Substitutions in a minibinder against a RimJ/RimL family acetyltransferase

The target was a RimJ/RimL family protein N-acetyltransferase from Nevskiaceae, or possibly one domain of it.

Target sequence: MLLSALRTPRLPGAFKYTLDDGLPILVRPVRPEDAPRLREGFRRMSQLARRRRLPGIDPGATELSDEVLRRLTGGDGINHVAWGALDIEKPDEPGVGVARYIRINGEPDAADVAIVIADEYQGRGAGFVLQACLHLCAHANGIRRFYYDVASDNERILRHLKLLGAQHAGRADNIDRLVMPVYHRAWDVPDGNDIARRFAAVFRRLQRVEALTG

Starting binder sequence: MSLDEKVEKVLEYLLREYRDRIKEMDKSDDKFKSLEPIDFDGYRAYFFKYNDNFYLLFVNLDTGEQHVFSV

The predicted pose of the binder on its target:
């Protein structure tokens, strides 16, 4: 084996991923043409889900404005990164979910994160895939800490993030703020529970590419 | 079991049994570092670091065919 023939690994711009239950998804960065998908996905969300998963959006809003949609689909790939998952078997549906980070002004190594998985797709592992995409991009862009703002009554999500390595960083107005390290390698993910082991396995799969040039 | 599934099982084993050594390899400035090889399901697996990237080489013990994966 010639060491000079080894490829540097990189995350492709769009890729297929089969979830553990067999669901095939297409994973890629969010594009401006996704605005109708985001609008329809938002319309389908319950008000509680909107509050818990989209903390930068007017909590009373029933539709996303065109200005908001332009911002949500206008990531620069450096300071604002968004990845989406689409159900390959249902191309006319708005999709499986979206995860994004936005670098924090004044804290160049930190970003705020939001993740939304459509109700019918929750608990199937798509969130891990989107989160892993964010971690890999954030690390490449010099970001080392992720912040999550989570409704204080959302005990399941708070526990889930803590199992992935998040720690409590503050609380105000019934919102808990958690901080998680940005992981680069699968072995950087915590190794003490099944949730973290499932997340690490996604890192291994995303970084696993046939390494010979060709 | 597919080759990709075998690769995942070997990686899972290595990260369970050699996690601290892998982290030390990750921190090292050495151009090349490796673990001792292991045999799994007809393959010999070599886990190594080269130029800040990690790889798993599978060699089929019957045919000598080689597969290399970034990890």
């Amino acid at each position: 084996m010639l060491l000079s023939a080894l490829r540097t690994p990189r995350l492709p711009g769009a890729f297929k991923y089969t979830l553990d239950d067999g669901l095939p998804i297409l994973v890629r960065p969010v594009r401006p043409e996704d605005a109708p998908r985001l609008r329809e996905g938002f319309r389908r969300m319950s008000q509680l889900a909107r509050r818990r998963r989209l903390p930068g959006i007017d909590p009373g809003a029933t539709e996303l404005s065109d200005e908001v949609l332009r911002r949500l689909t206008g990531g620069d790939g450096i300071n604002h990164v968004a990845w989406g998952a689409l159900d390959i078997e249902k191309p006319d549906e708005p999709g499986v979910g979206v995860a994004r980070y936005i670098r924090i002004n004044g804290e160049p190594d930190a970003a705020d994160v939001a993740i939304v998985i459509a109700d019918e797709y929750q608990g199937r592992g798509a969130g891990f895939v989107l989160q892993a995409c964010l971690h890999l991009c954030a690390h490449a862009n010099g970001i080392r800490r992720f912040y999550y703002d989570v409704a204080s009554d959302n005990e399941r999500i708070l526990r889930h993030l803590k199992l992935l390595g998040a720690q409590h960083a503050g609380r105000a107005d019934n919102i808990d703020r958690l901080v998680m390290p940005v992981y680069h390698r699968a072995w950087d993910v915590p190794d003490g529970n099944d949730i973290a082991r499932r997340f690490a396995a996604v890192f291994r799969r995303l970084q696993r590419v046939e390494a010979l040039t060709g | 079991m597919s080759l990709d599934e075998k690769v995942e099982k070997v990686l899972e084993y290595l990260l369970r049994e050699y996690r601290d050594r892998i982290k030390e390899m990750d921190k090292s400035d050495d151009k090349f570092k490796s673990l001792e090889p292991i045999d799994f399901d007809g393959y010999r697996a070599y886990f190594f670091k080269y130029n800040d990237n990690f790889y798993l080489l599978f060699v089929n013990l019957d045919t000598g065919e080689q597969h290399v994966f970034s990890v």

All structures and binding outcomes were computed predictions, not measurements.

The first variant, p.Arg19Leu+p.Ile22Lys, gave a large predicted loss against the starting design, which remained the template. In the binder's first helix, Arg19 had formed a salt bridge with target Asp191 and hydrogen bonds to the backbone of target Trp187 and Val189, while Ile22 lay against Trp187. Leucine cannot supply those polar bonds, and lysine brings charge to a hydrophobic contact. Either could have mattered, but the variant could not be placed reliably.

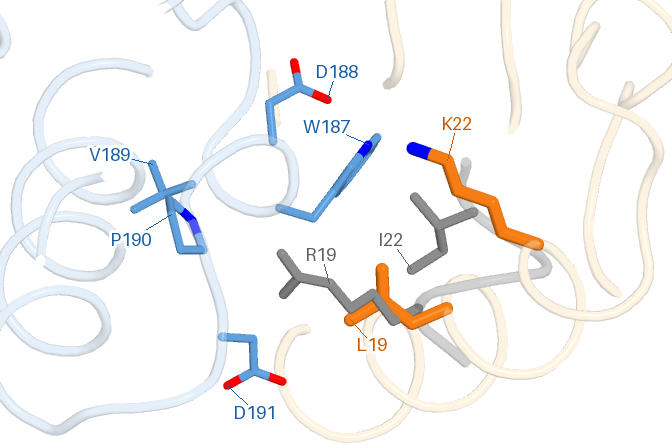
Substitutions p.Arg19Leu+p.Ile22Lys near target Trp187, Val189 and Asp191, with old side chains gray, new ones orange and target residues blue. Throughout, dashed lines are the polar contacts of just the one model drawn; only those that persist from model to model count as bonds in the text.

Variant p.Asp4Tyr+p.Val7Tyr+p.Leu15His was also a far poorer predicted binder, with no dependable binding arrangement. Along the same helix, Asp4 had paired with target Arg208, Val7 had touched that arginine, and Leu15 had rested against target Trp187 and Arg204. Lost charge, added bulk and a more polar residue 15 were all plausible causes.

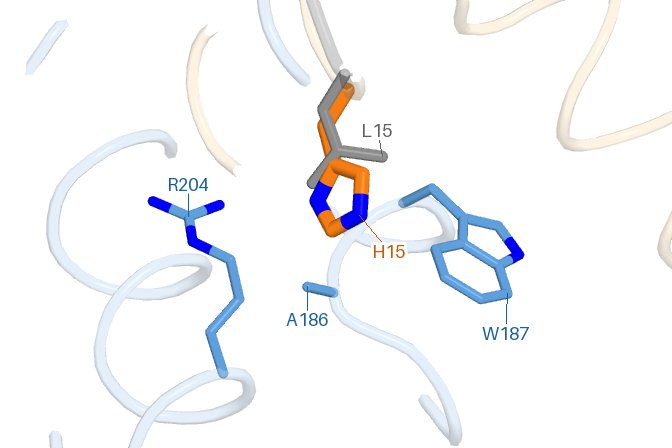
Substitution p.Leu15His beside target Ala186, Trp187 and Arg204.

With p.Leu11Phe+p.Phe48Tyr came a predicted gain, and this variant became the template. Leu11 had touched target Arg204; the larger phenylalanine also reached Ala186, perhaps filling the space better. Binder Glu12 and Leu15 gained contacts with Arg204 and Ala186, respectively. In the third strand, Tyr48 gave up the contacts of Phe48 with target Met1, Leu3 and Leu6, and binder Tyr50 left that patch too. The substitutions could not be credited separately.

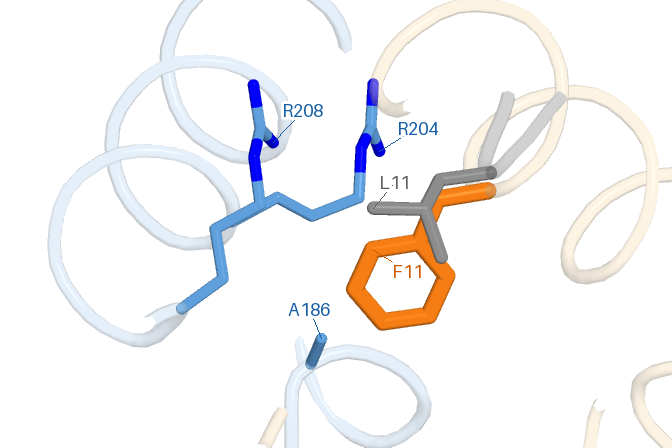
Substitution p.Leu11Phe beside target Ala186, Arg204 and Arg208.

Variant p.Asp4Glu+p.Glu65Asp+p.Ser70Gln was a better predicted binder and replaced the template. Glu4 kept the salt bridge to target Arg208 but lost a backbone hydrogen bond to it. In the fifth strand, Gln70 retained backbone pairing with target Val209 without serine's additional hydrogen bond, and neither residue at position 65 made lasting contact. Binder Val68 and Val71 newly touched target Thr213 and Arg208, respectively, so the strand may have settled more snugly.

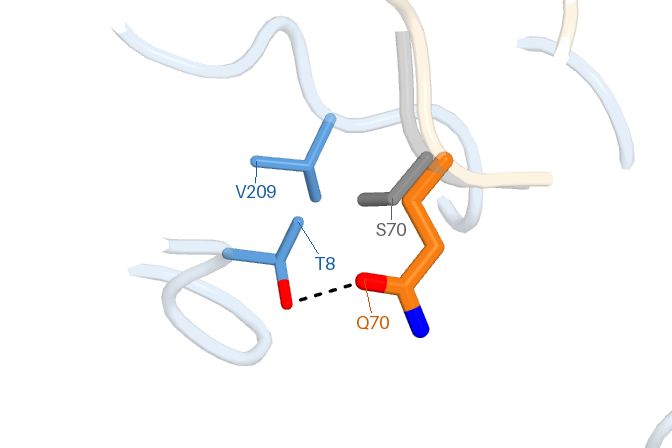
Substitution p.Ser70Gln beside target Thr8 and Val209.

A large predicted loss followed p.Glu12Asp+p.Arg19Tyr+p.Gln70Gly, leaving the template unchanged and the variant's placement uncertain. Binder Glu12 had formed a salt bridge with target Arg204, which the shorter aspartate might struggle to reach. Tyrosine removed the charge that Arg19 offered target Asp191, and flexible glycine may have loosened the strand paired with target Val209.

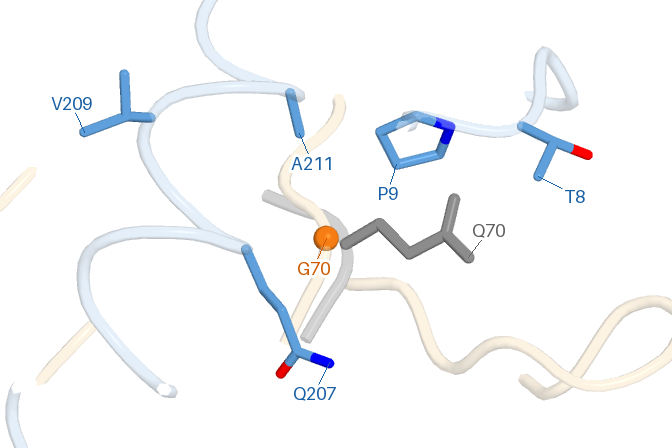
Substitution p.Gln70Gly near target Pro9, Gln207 and Val209.

Variant p.Glu8Arg+p.Ile22Val+p.Gln70Ser proved a much poorer predicted binder and yielded no trustworthy complex. Binder Glu8 had bridged target Arg204 and Arg208, so arginine there probably turned attraction into repulsion. Valine also offered less surface to target Trp187. Serine was a less likely culprit, since it had paired with target Val209 in earlier templates.

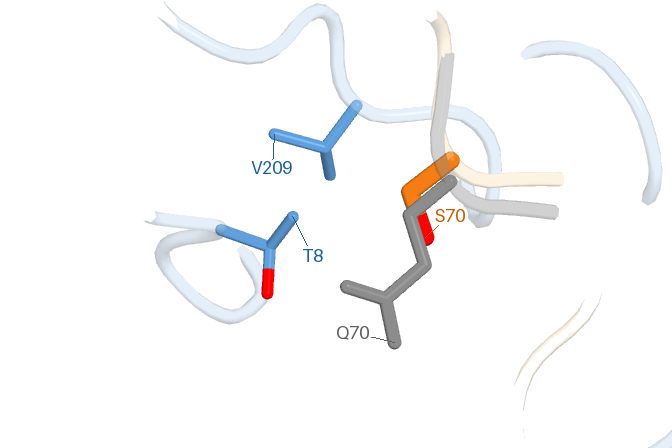
Substitution p.Gln70Ser near target Thr8 and Val209, with the variant overlaid on the template's pose.

For p.Phe11Tyr+p.Tyr50Ala+p.Leu57Phe, the result was a predicted loss. Binder Tyr11 stayed against target Arg204 and gained a hydrogen bond to Gln207, but no longer touched Ala186, suggesting a poor trade of hydrophobic contact for a polar one. Binder Val68 also lost target Thr213. Strand positions 50 and 57 made no persistent target contact before or after, though they could have acted through the binder's fold.

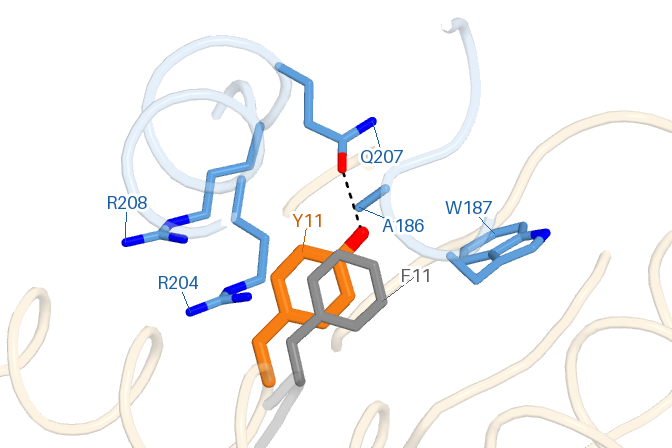
Substitution p.Phe11Tyr among target Ala186, Arg204 and Gln207.

Variant p.Phe11Leu+p.Tyr48Phe+p.Gln70Pro was likewise a poorer predicted binder, and it sat differently on the target. Binder Phe48 recovered target Met1, Leu3 and Leu6, but Leu11 and Leu15 both lacked contact with Ala186. Proline, which has no backbone amide hydrogen, gave up the pairing with target Val209, instead touching Pro9, Gln207 and Arg208 and making a backbone hydrogen bond to Arg208. These new contacts apparently did not compensate, and the template stood.

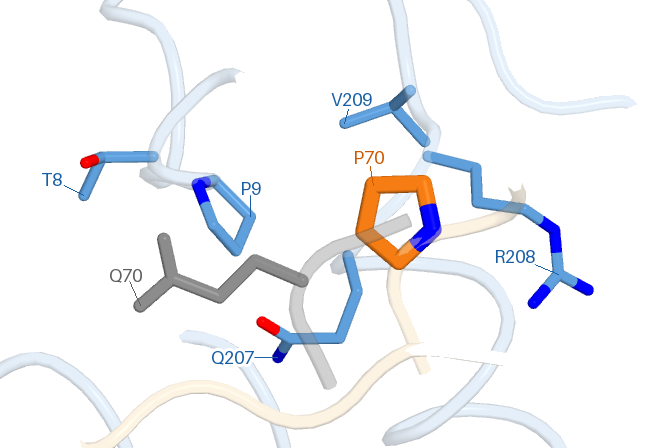
Substitution p.Gln70Pro near target Pro9, Gln207, Arg208 and Val209.

Variant p.Ile22Leu+p.Tyr55Ile produced a large predicted loss. Binder Leu22 still touched target Trp187, and Ile55 in the fourth strand reached target Leu6, where Tyr55 had lacked a stable contact. However, binder Phe11 traded Ala186 for Trp187, Glu12 no longer lay against Arg204, and Arg19 moved from Trp187 toward Val189 and Asp191. The helix may have been seated less well, though these contacts did not fully explain so large a loss.

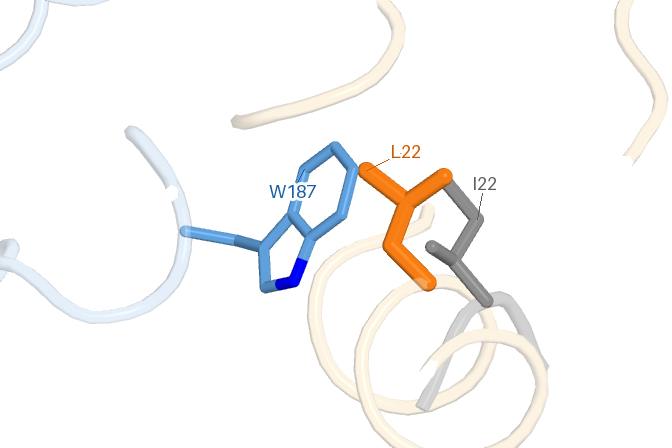
Substitution p.Ile22Leu beside target Trp187.

The pair p.Ile22Tyr+p.Phe69Tyr made a far poorer predicted binder, whose position could not be established. Binder Ile22 had met target Trp187, and Phe69, in the fifth strand, had lain against target Arg208 and Glu210. A bulky ring might have crowded the tryptophan, or the added hydroxyl at position 69 might have fitted badly.

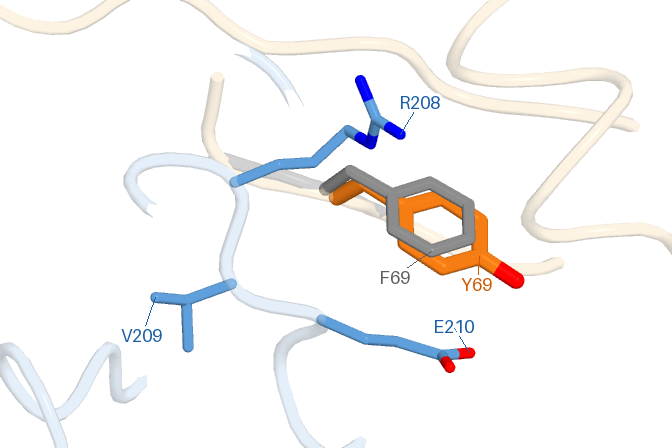
Substitution p.Phe69Tyr near target Arg208, Val209 and Glu210, with the variant overlaid on the template's pose.

Variant p.Glu8Tyr+p.Phe69His brought a large predicted loss with no reliable complex. Tyrosine could not reproduce the salt bridges from binder Glu8 to target Arg204 and Arg208, while histidine offered Arg208 and Glu210 a smaller, more polar ring. Both changes bore on Arg208, hinting that its surroundings mattered.

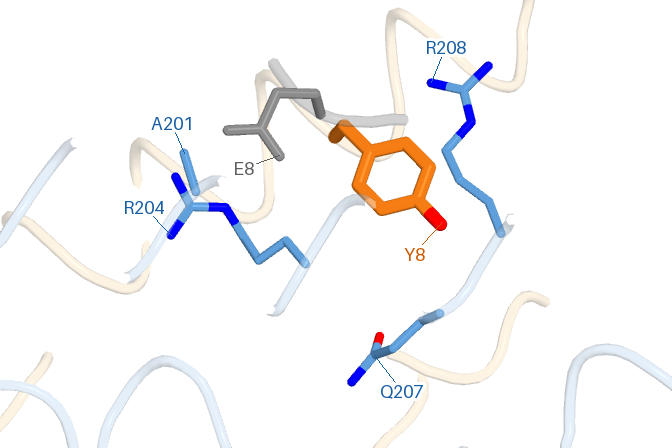
Substitution p.Glu8Tyr near target Arg204, Gln207 and Arg208.

Variant p.Asp26Thr+p.Tyr48Trp was a much poorer predicted binder and could not be docked with confidence. In the first helix, Asp26 had formed a salt bridge with target Arg185 and a hydrogen bond with Trp187, despite lying near the negative Asp188. Threonine removed that repulsion along with the salt bridge. Binder Tyr48 had no regular target partner, so any harm from tryptophan may have been indirect.

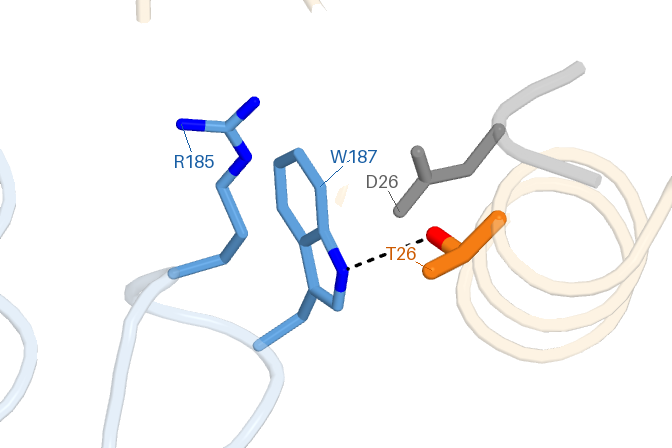
Substitution p.Asp26Thr beside target Arg185 and Trp187.

A large predicted loss also accompanied p.Arg19Asn+p.Phe32Thr, again without a credible placement. Asparagine can form hydrogen bonds, but it lacks the reach and charge with which binder Arg19 had engaged both target Trp187 and Asp191. Phe32, in the first strand, had no consistent target contact in the template, although replacing it might have weakened the fold.

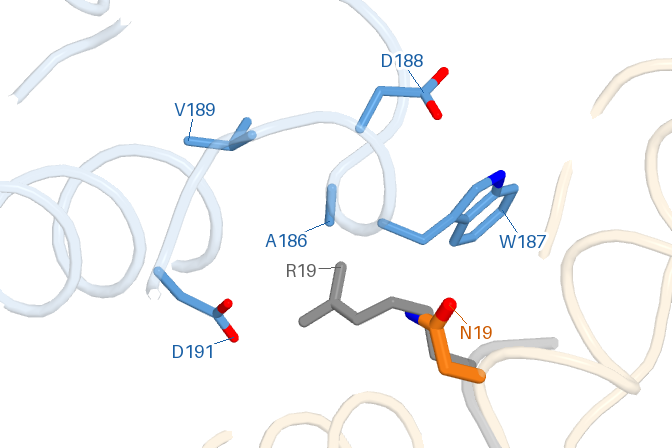
Substitution p.Arg19Asn near target Trp187 and Asp191, with the variant overlaid on the template's pose.

Variant p.Ile22Leu+p.Asp26Asn came out as a far poorer predicted binder with an unresolved binding mode. Both binder positions had faced target Trp187. Asparagine preserved the approximate shape of Asp26 but not its charge pairing with target Arg185. Because Leu22 had already appeared in another large predicted loss, the charge alone could not be blamed.

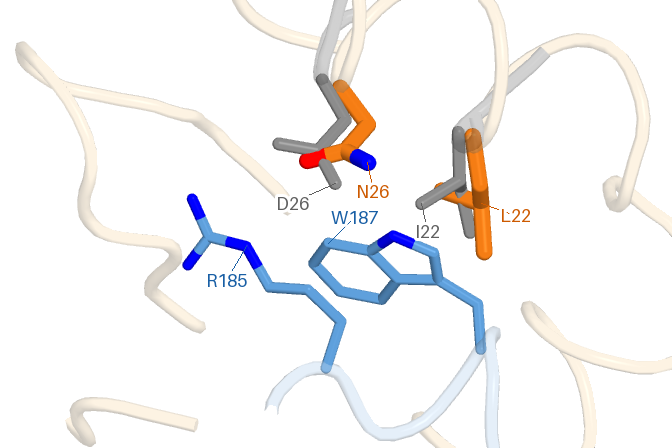
Substitutions p.Ile22Leu+p.Asp26Asn near target Arg185 and Trp187, with the variant overlaid on the template's pose.

Variant p.Arg19Ser+p.Phe47Arg+p.Asp52Glu gave a large predicted loss and no convincing complex. Serine could not replace the salt bridge from binder Arg19 to target Asp191, and arginine put charge where Phe47, in the third strand, had touched target Trp187. Loop residue Asp52 had made a backbone hydrogen bond with target Arg185, which glutamate might in principle have kept.

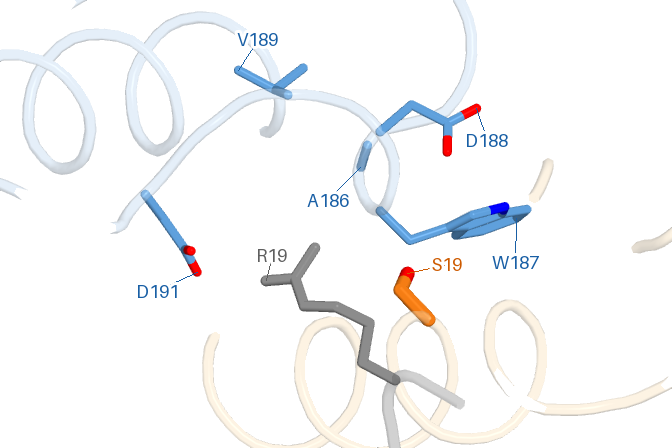
Substitution p.Arg19Ser near target Trp187 and Asp191, with the variant overlaid on the template's pose.

The best design overall therefore carried p.Asp4Glu+p.Leu11Phe+p.Phe48Tyr+p.Glu65Asp+p.Ser70Gln. It was a far better predicted binder than the starting design, with a confidently modelled interface.

Final binder sequence: MSLEEKVEKVFEYLLREYRDRIKEMDKSDDKFKSLEPIDFDGYRAYFYKYNDNFYLLFVNLDTGDQHVFQV

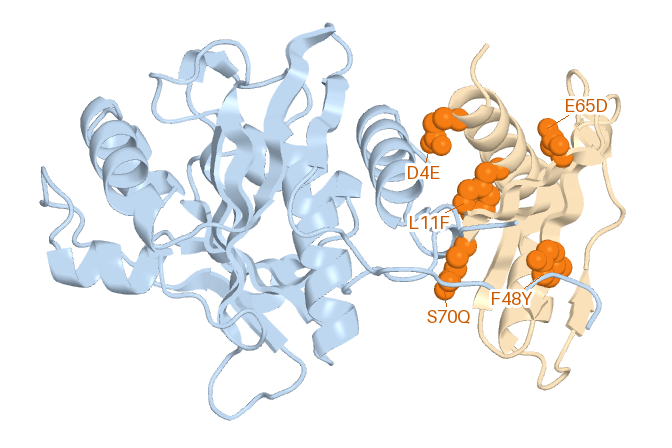
The whole final complex, with the target pale blue, the binder pale orange and side chains that differ from the start as orange spheres.

The predictions favored a binder that surrounded target Trp187 with Leu15, Ile22, Phe47, Phe54 and the long side chains of Arg19 and Lys23, and that reached target Ala186 with Phe11. They favored complementary charges alongside: acids at binder positions 4, 8 and 12 for target Arg204 and Arg208, Asp26 for target Arg185, and Arg19 for target Asp191. In the fifth strand, the preferred design paired the backbones of Val68 and Gln70 with target Ala211 and Val209, and set Phe69 against Arg208 and Glu210. Contact with target Met1, Leu3 and Leu6 appeared dispensable.

The predictions argued against removing or reversing the charges at binder positions 8, 19 and 26, replacing Ile22 even conservatively, altering the rings of Phe11 and Phe69, or putting glycine or proline at position 70. Since every variant combined substitutions, each of these preferences remained an inference.